# Mutating a nanobody against Cmr5

An arginine, with its long stem and positively charged tip, sat in a helix at this binding site on Cmr5, a CRISPR type III-B/RAMP module-associated protein from Paenibacillus aquistagni. The binder was a nanobody, numbered here sequentially rather than by an antibody scheme.

Target: MKSIDHHYAKVAYQCVMQQSEATGSEAESYGRLCHKFPSMVMLNGLRLTATYFYSNHKEDPAYLRYLEDMGQALNFAEWNNIPDAEYRHLSRNALQASIWFKRYAEAILHVNAEQISLYKEGAQK

Starting nanobody: QVQLQESGGGLVQAGGSLRLSCAASGSINSNSPVGWYRQAPGKQREFVAISPGDIPVDAGSVKGRFTISRDNAKNTVYLQMNSLEPEDTAVYYCNVDIRFKEYWGQGTQVTVSA

All structures and effects on binding were computed, not measured.

That arginine, the target's Arg47, initially lay against the nanobody's Tyr37 and Trp104 and formed a salt bridge with its Glu102. Nearby, the nanobody's Pro33 touched the target's Asn44, and its Asp97 hydrogen-bonded to the target's Tyr87. Each round mutated the working design, meaning the best nanobody so far, and was compared with it.

## Round 1: P33M and F100L

Pairing P33M in CDR1 with F100L in CDR3 gave a large predicted loss. The nanobody's Pro33 had rested on the target's Asn44, and its Phe100 had covered the target's Val41, Ser91, Arg92 and Leu95. Methionine removed a rigid ring and leucine an aromatic one, but the variant had no reliable pose to show which mattered. Both were discarded.

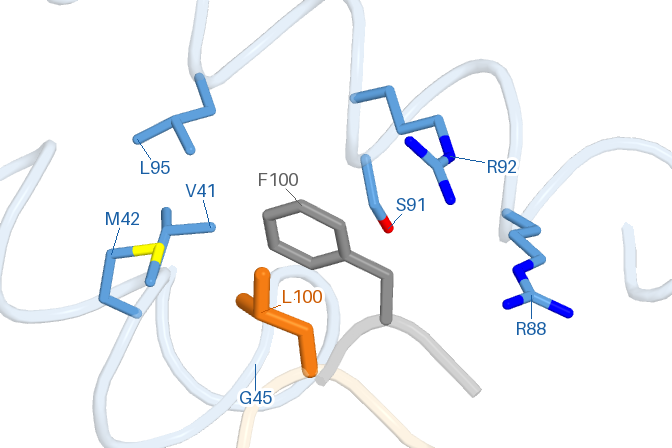
F100L overlaid on the earlier pose near the target's Val41, Ser91, Arg92 and Leu95, with the old side chain gray, the new one orange and target residues blue. Each close-up shows one of several predicted models, with close polar atoms joined by dashes; the description keeps to bonds found in a majority of the models.

## Round 2: G53F and V57Y

Two CDR2 mutations, G53F and V57Y, left predicted binding essentially unchanged. Neither original residue had touched the target consistently. Phe53 now reached the target's Leu43 and Asn44, and Tyr57 its Ser55, while the nanobody's Phe47 picked up the target's Leu48. More contact did not amount to a better prediction, so the starting design stayed.

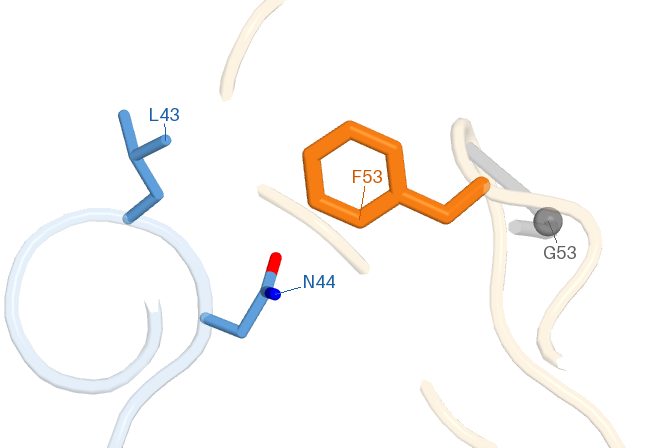
G53F beside the target's Leu43 and Asn44, with the old binder overlaid on the new pose.

## Round 3: D58G, F100L and E102D

With D58G in CDR2 and F100L and E102D in CDR3, the nanobody was expected to be a much weaker binder. Its Asp58 had made no regular contact, but Glu102 had paired with the target's Arg47 and leaned on Tyr87. Aspartate keeps the charge with less reach, which may have strained that pairing. No dependable pose emerged, and the three mutations were dropped without one being singled out.

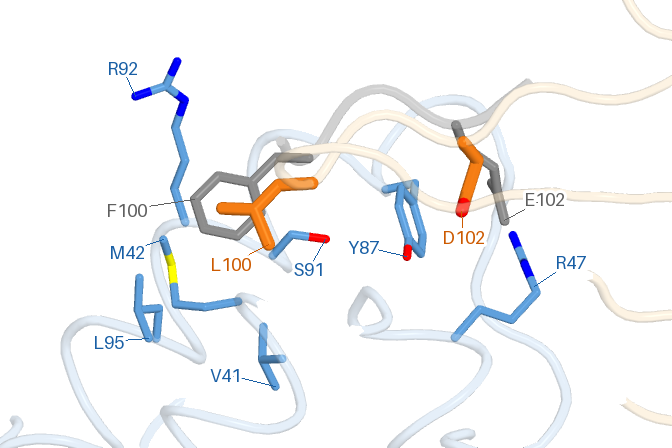
F100L and E102D overlaid on the earlier pose, near the target's Val41, Arg47, Tyr87 and Leu95.

## Round 4: I98P

On its own, I98P in CDR3 caused a large predicted loss and was rejected. Ile98 had no lasting target contact, and the variant could not be placed with confidence, so contacts offered no explanation. Proline restricts the backbone and may have disturbed this version of the loop next to the nanobody's Asp97.

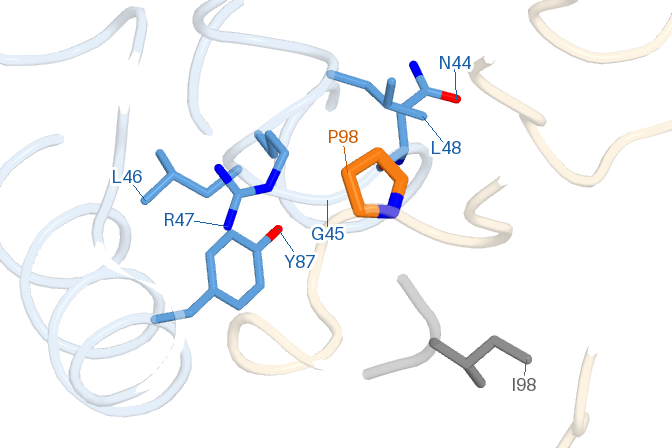
I98P overlaid on the earlier pose, near the target's Asn44, Gly45 and Tyr87.

## Round 5: P33M, G53F and K101D

Combining P33M, G53F and K101D, one in each CDR, produced a predicted gain. The pose shifted. Where Pro33 had only touched the target's Asn44, Met33 hydrogen-bonded to it through the backbone and also reached Leu48. Phe53 settled against the target's Tyr52.

Lys101 had grazed the target's Arg88, a like charge, whereas Asp101 formed a salt bridge with it. Each change made chemical sense, though none could be credited alone. All three entered the working design.

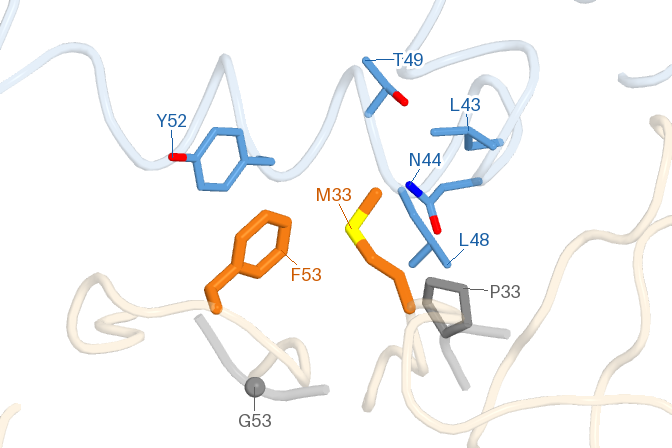
P33M and G53F with the target's Asn44, Leu48 and Tyr52.

## Round 6: N95R and F100M

A large predicted loss followed N95R and F100M, both in CDR3. The nanobody's Asn95 had brushed the target's Arg47 and Leu48, so arginine there could have brought crowding and charge repulsion. Methionine meanwhile replaced the ring at position 100. Without a trustworthy pose the cause stayed uncertain, and neither was kept.

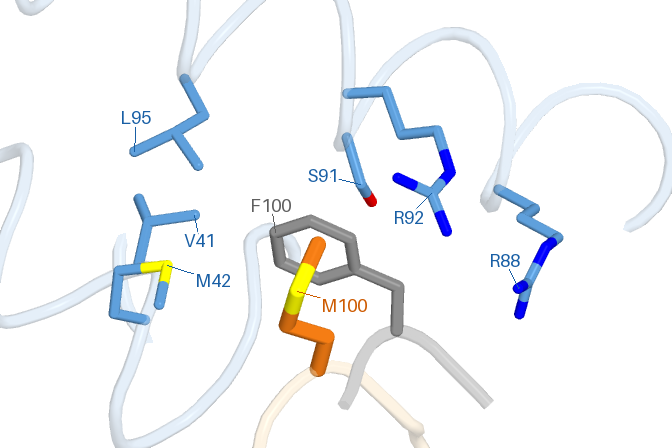
F100M overlaid on the earlier pose, near the target's Val41, Ser91, Arg92 and Leu95.

## Round 7: F100L

Tried alone, F100L was expected to make a stronger binder, and it joined the working design. Phe100 had pressed against the target's Val41, Ser91, Arg92 and Leu95, while Leu100 only skimmed these and Arg88. Lighter contact did not explain the gain, although a smaller side chain may have let the loop sit more comfortably.

The working design now held both mutations from round 1. Their effect evidently depended on the accompanying G53F, K101D or both.

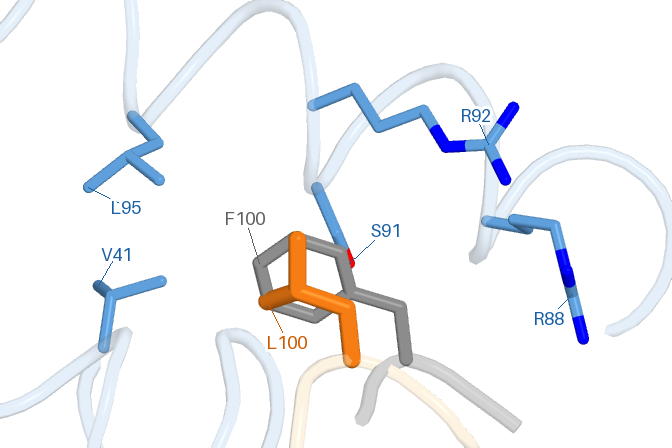
F100L with the target's Val41, Arg88, Ser91, Arg92 and Leu95.

## Round 8: D97N

Predicted binding held about level with D97N in CDR3. Like aspartate, asparagine touched the target's Asn44 and Gly45 and hydrogen-bonded to Tyr87. It added a bond to the Asn44 backbone but no longer packed against Tyr87. This suggested that shape and hydrogen bonding mattered more here than charge. Asp97 remained in the working design.

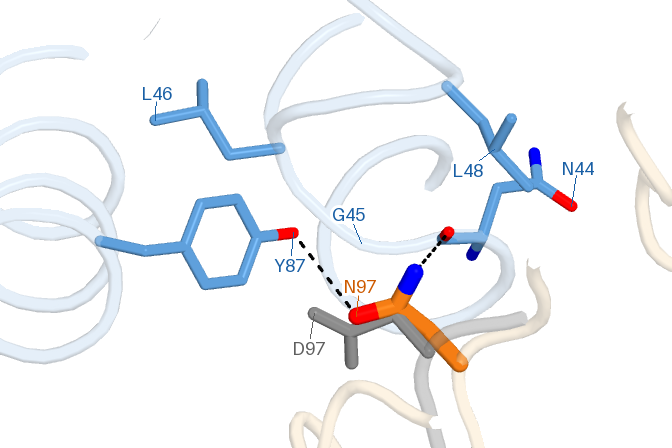
D97N with the target's Asn44, Gly45 and Tyr87.

## Round 9: M33Q, F53D and I55Q

The combination of M33Q in CDR1 with F53D and I55Q in CDR2 was expected to be a weaker binder. Gln33 kept the backbone bond to the target's Asn44 but lost Leu48 and Tyr52, both of which Met33 had by then been touching. Gln55 gave up Ile55's contact with Tyr52, and position 53 had no consistent contact before or after. Polar side chains probably suited this hydrophobic patch poorly, and the set was discarded.

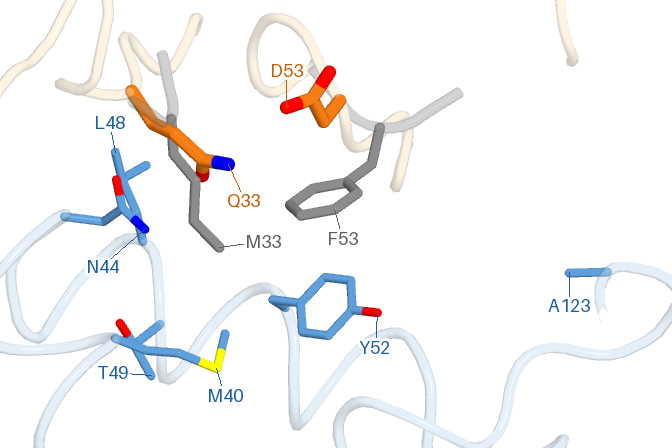
M33Q and F53D near the target's Asn44, Leu48 and Tyr52.

## Round 10: M33I and D58E

Introducing M33I in CDR1 and D58E in CDR2 led to a large predicted loss. Ile33 still touched the target's Asn44 and Leu48, but the backbone bond and the Tyr52 contact disappeared. Isoleucine is shorter than methionine and branches near the backbone, so it may have fitted badly despite being hydrophobic. Position 58 made no steady contact in either form, though an indirect effect remained possible. Neither was retained.

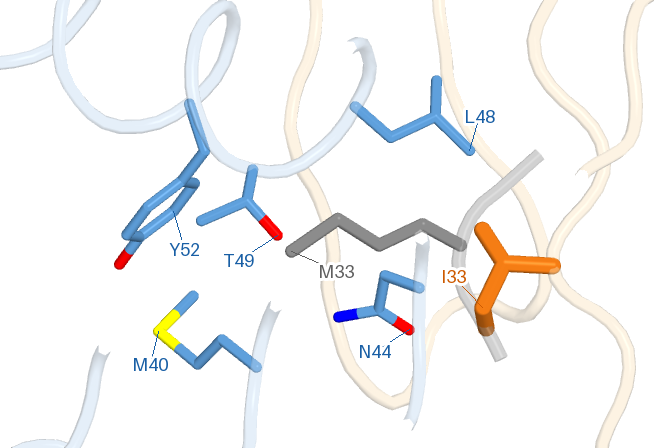
M33I with the target's Asn44, Leu48 and Tyr52.

## Round 11: I55Y and D97T

Together, I55Y in CDR2 and D97T in CDR3 were expected to make a far weaker binder. Tyrosine added bulk where Ile55 had met the target's Tyr52. Threonine, though polar, may have lacked the reach for Asp97's hydrogen bond to the target's Tyr87. The pose was too uncertain to check either idea, and the working design stood.

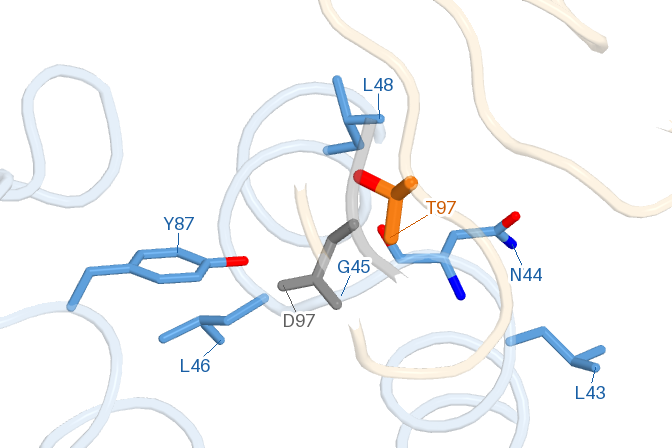
D97T overlaid on the earlier pose, near the target's Asn44, Gly45 and Tyr87.

## Round 12: D97L

The single mutation D97L brought a large predicted loss and was dropped. No credible pose was found. Leucine branches at the same carbon as aspartate and asparagine, but its side chain cannot hydrogen-bond. Since asparagine had been tolerated, the likely need was a polar tip facing the target's Tyr87.

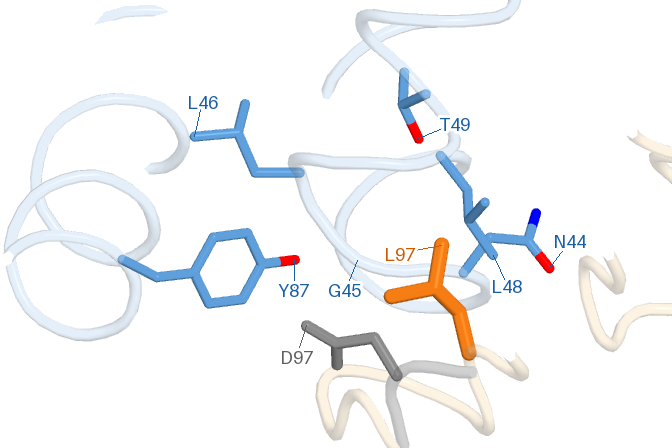
D97L overlaid on the earlier pose, near the target's Asn44, Gly45 and Tyr87.

## Round 13: M33L, G35A and D101R

For M33L and G35A in CDR1 plus D101R in CDR3, the result was a large predicted loss. Leucine shortened the reach of position 33, alanine added a methyl where Gly35 had just touched the target's Leu48, and arginine replaced the negative partner of the target's Arg88 with a positive one. Any of these could have contributed, and no reliable pose distinguished them. All were rejected.

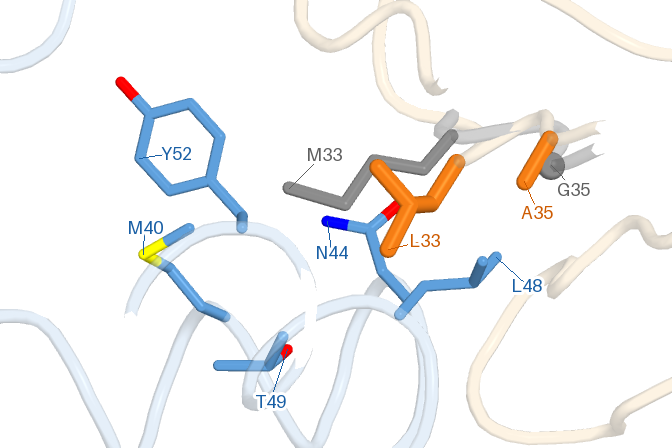
M33L and G35A overlaid on the earlier pose, near the target's Asn44, Leu48 and Tyr52.

## Round 14: M33H

By itself, M33H in CDR1 gave a predicted loss. His33 hydrogen-bonded to the target's Asn44 but left Leu48 and Tyr52. Elsewhere, the nanobody's Leu100 and Asp101 gained contacts with the target's Arg92, without making up the difference. This isolated change supported the inference that methionine's hydrophobic reach mattered, and Met33 stayed.

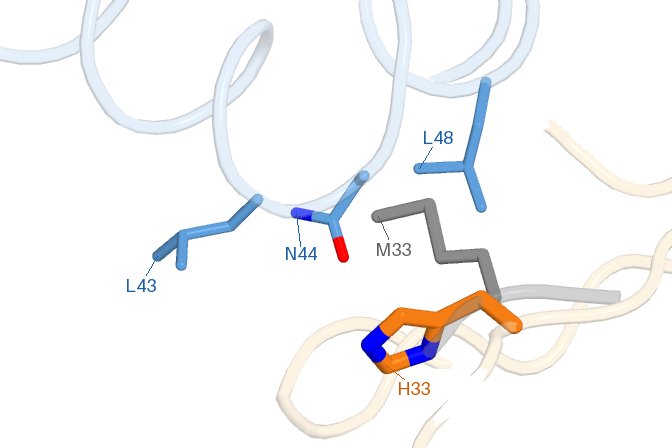
M33H near the target's Leu43, Asn44 and Leu48, with the old binder overlaid on the new pose.

## Round 15: D54G and I98P

D54G in CDR2 and I98P in CDR3 yielded a predicted gain, and both were carried forward. Position 54 had no regular contact either way, and Pro98 only brushed the target's Met42 and Leu43. However, the nanobody's Asn29 and Ser32 now lay against Leu43, and its Asp97 formed a backbone-to-backbone hydrogen bond with the target's Gly45.

The pair may have worked by reshaping the loops. Because I98P had brought a large predicted loss in round 4, its effect apparently depended on D54G or the mutations adopted since.

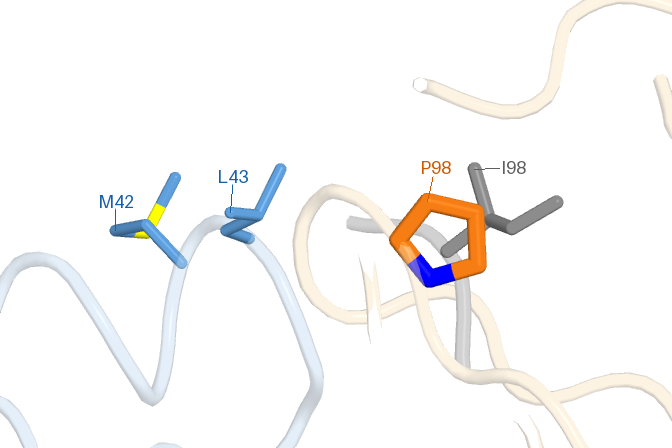
I98P beside the target's Met42 and Leu43.

## Round 16: I50V, V96I and D97V

A variant with I50V in CDR2 and V96I and D97V in CDR3 was expected to be a much weaker binder, and was set aside. Position 50 shrank where it had touched the target's Leu48 and Tyr52, while position 96 grew beside Leu48. Valine at 97 could not supply the side-chain bond to Tyr87. That fitted round 12, but with no dependable pose and three mutations, the cause was unresolved.

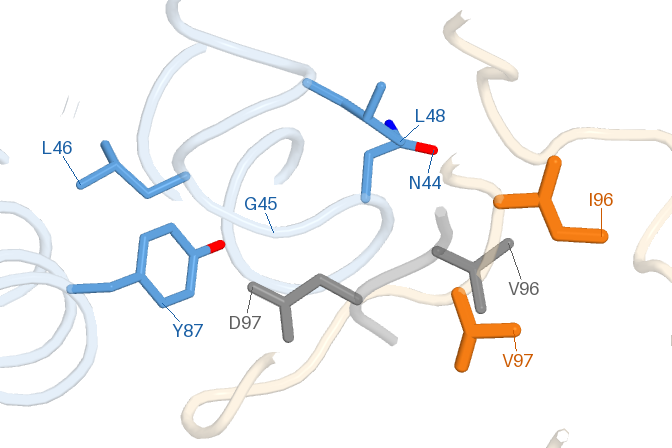
D97V and V96I overlaid on the earlier pose, near the target's Gly45, Leu48 and Tyr87.

## The resulting design

The best design overall came from round 15 and carried P33M, G53F, D54G, I98P, F100L and K101D. It showed a large predicted gain over the start, with a moderately confident interface.

Final nanobody: QVQLQESGGGLVQAGGSLRLSCAASGSINSNSMVGWYRQAPGKQREFVAISPFGIPVDAGSVKGRFTISRDNAKNTVYLQMNSLEPEDTAVYYCNVDPRLDEYWGQGTQVTVSA

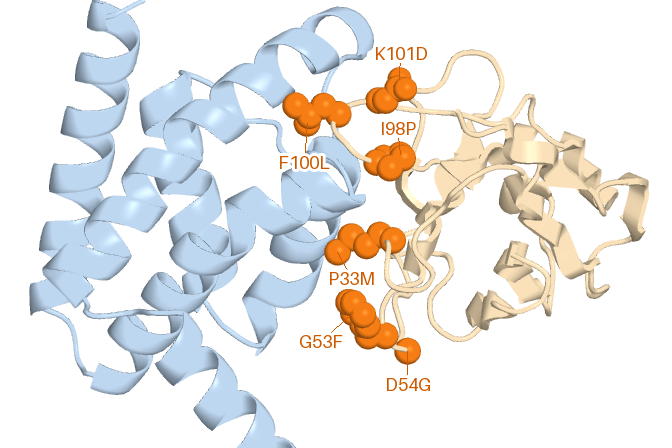
The final complex, with the target pale blue, the binder pale orange and the side chains that differ from the start shown as orange spheres.

## What Cmr5 wants from a binder

The predictions favored keeping the nanobody's Tyr37 and Trp104 against the target's Arg47, with Glu102 supplying the opposite charge. Its framework Arg45 also paired with the target's Asp84. Of these positions, only 102 was mutated, and never alone.

The target's Leu48 and Tyr52 favored hydrophobic partners: Ile50 and a long, unbranched methionine at 33, whose backbone also bonded to the target's Asn44. Position 97 favored aspartate or asparagine to hydrogen-bond with the target's Tyr87. In the final CDR3, Leu100 rested on the target's Met42, and the backbones of residues 97 and 99 bonded to those of the target's Gly45 and Met42. Asp101's salt bridge was not among the final contacts, so its role was less certain.

The predictions argued against hydrophobic side chains at 97 and polar or branched replacements for Met33. Variants with arginine at 95 or 101, near the target's arginines, also fared poorly, though only in combinations. Leu100 and Pro98 were favored only in some sequence backgrounds, so neither should be assumed to transfer to another design.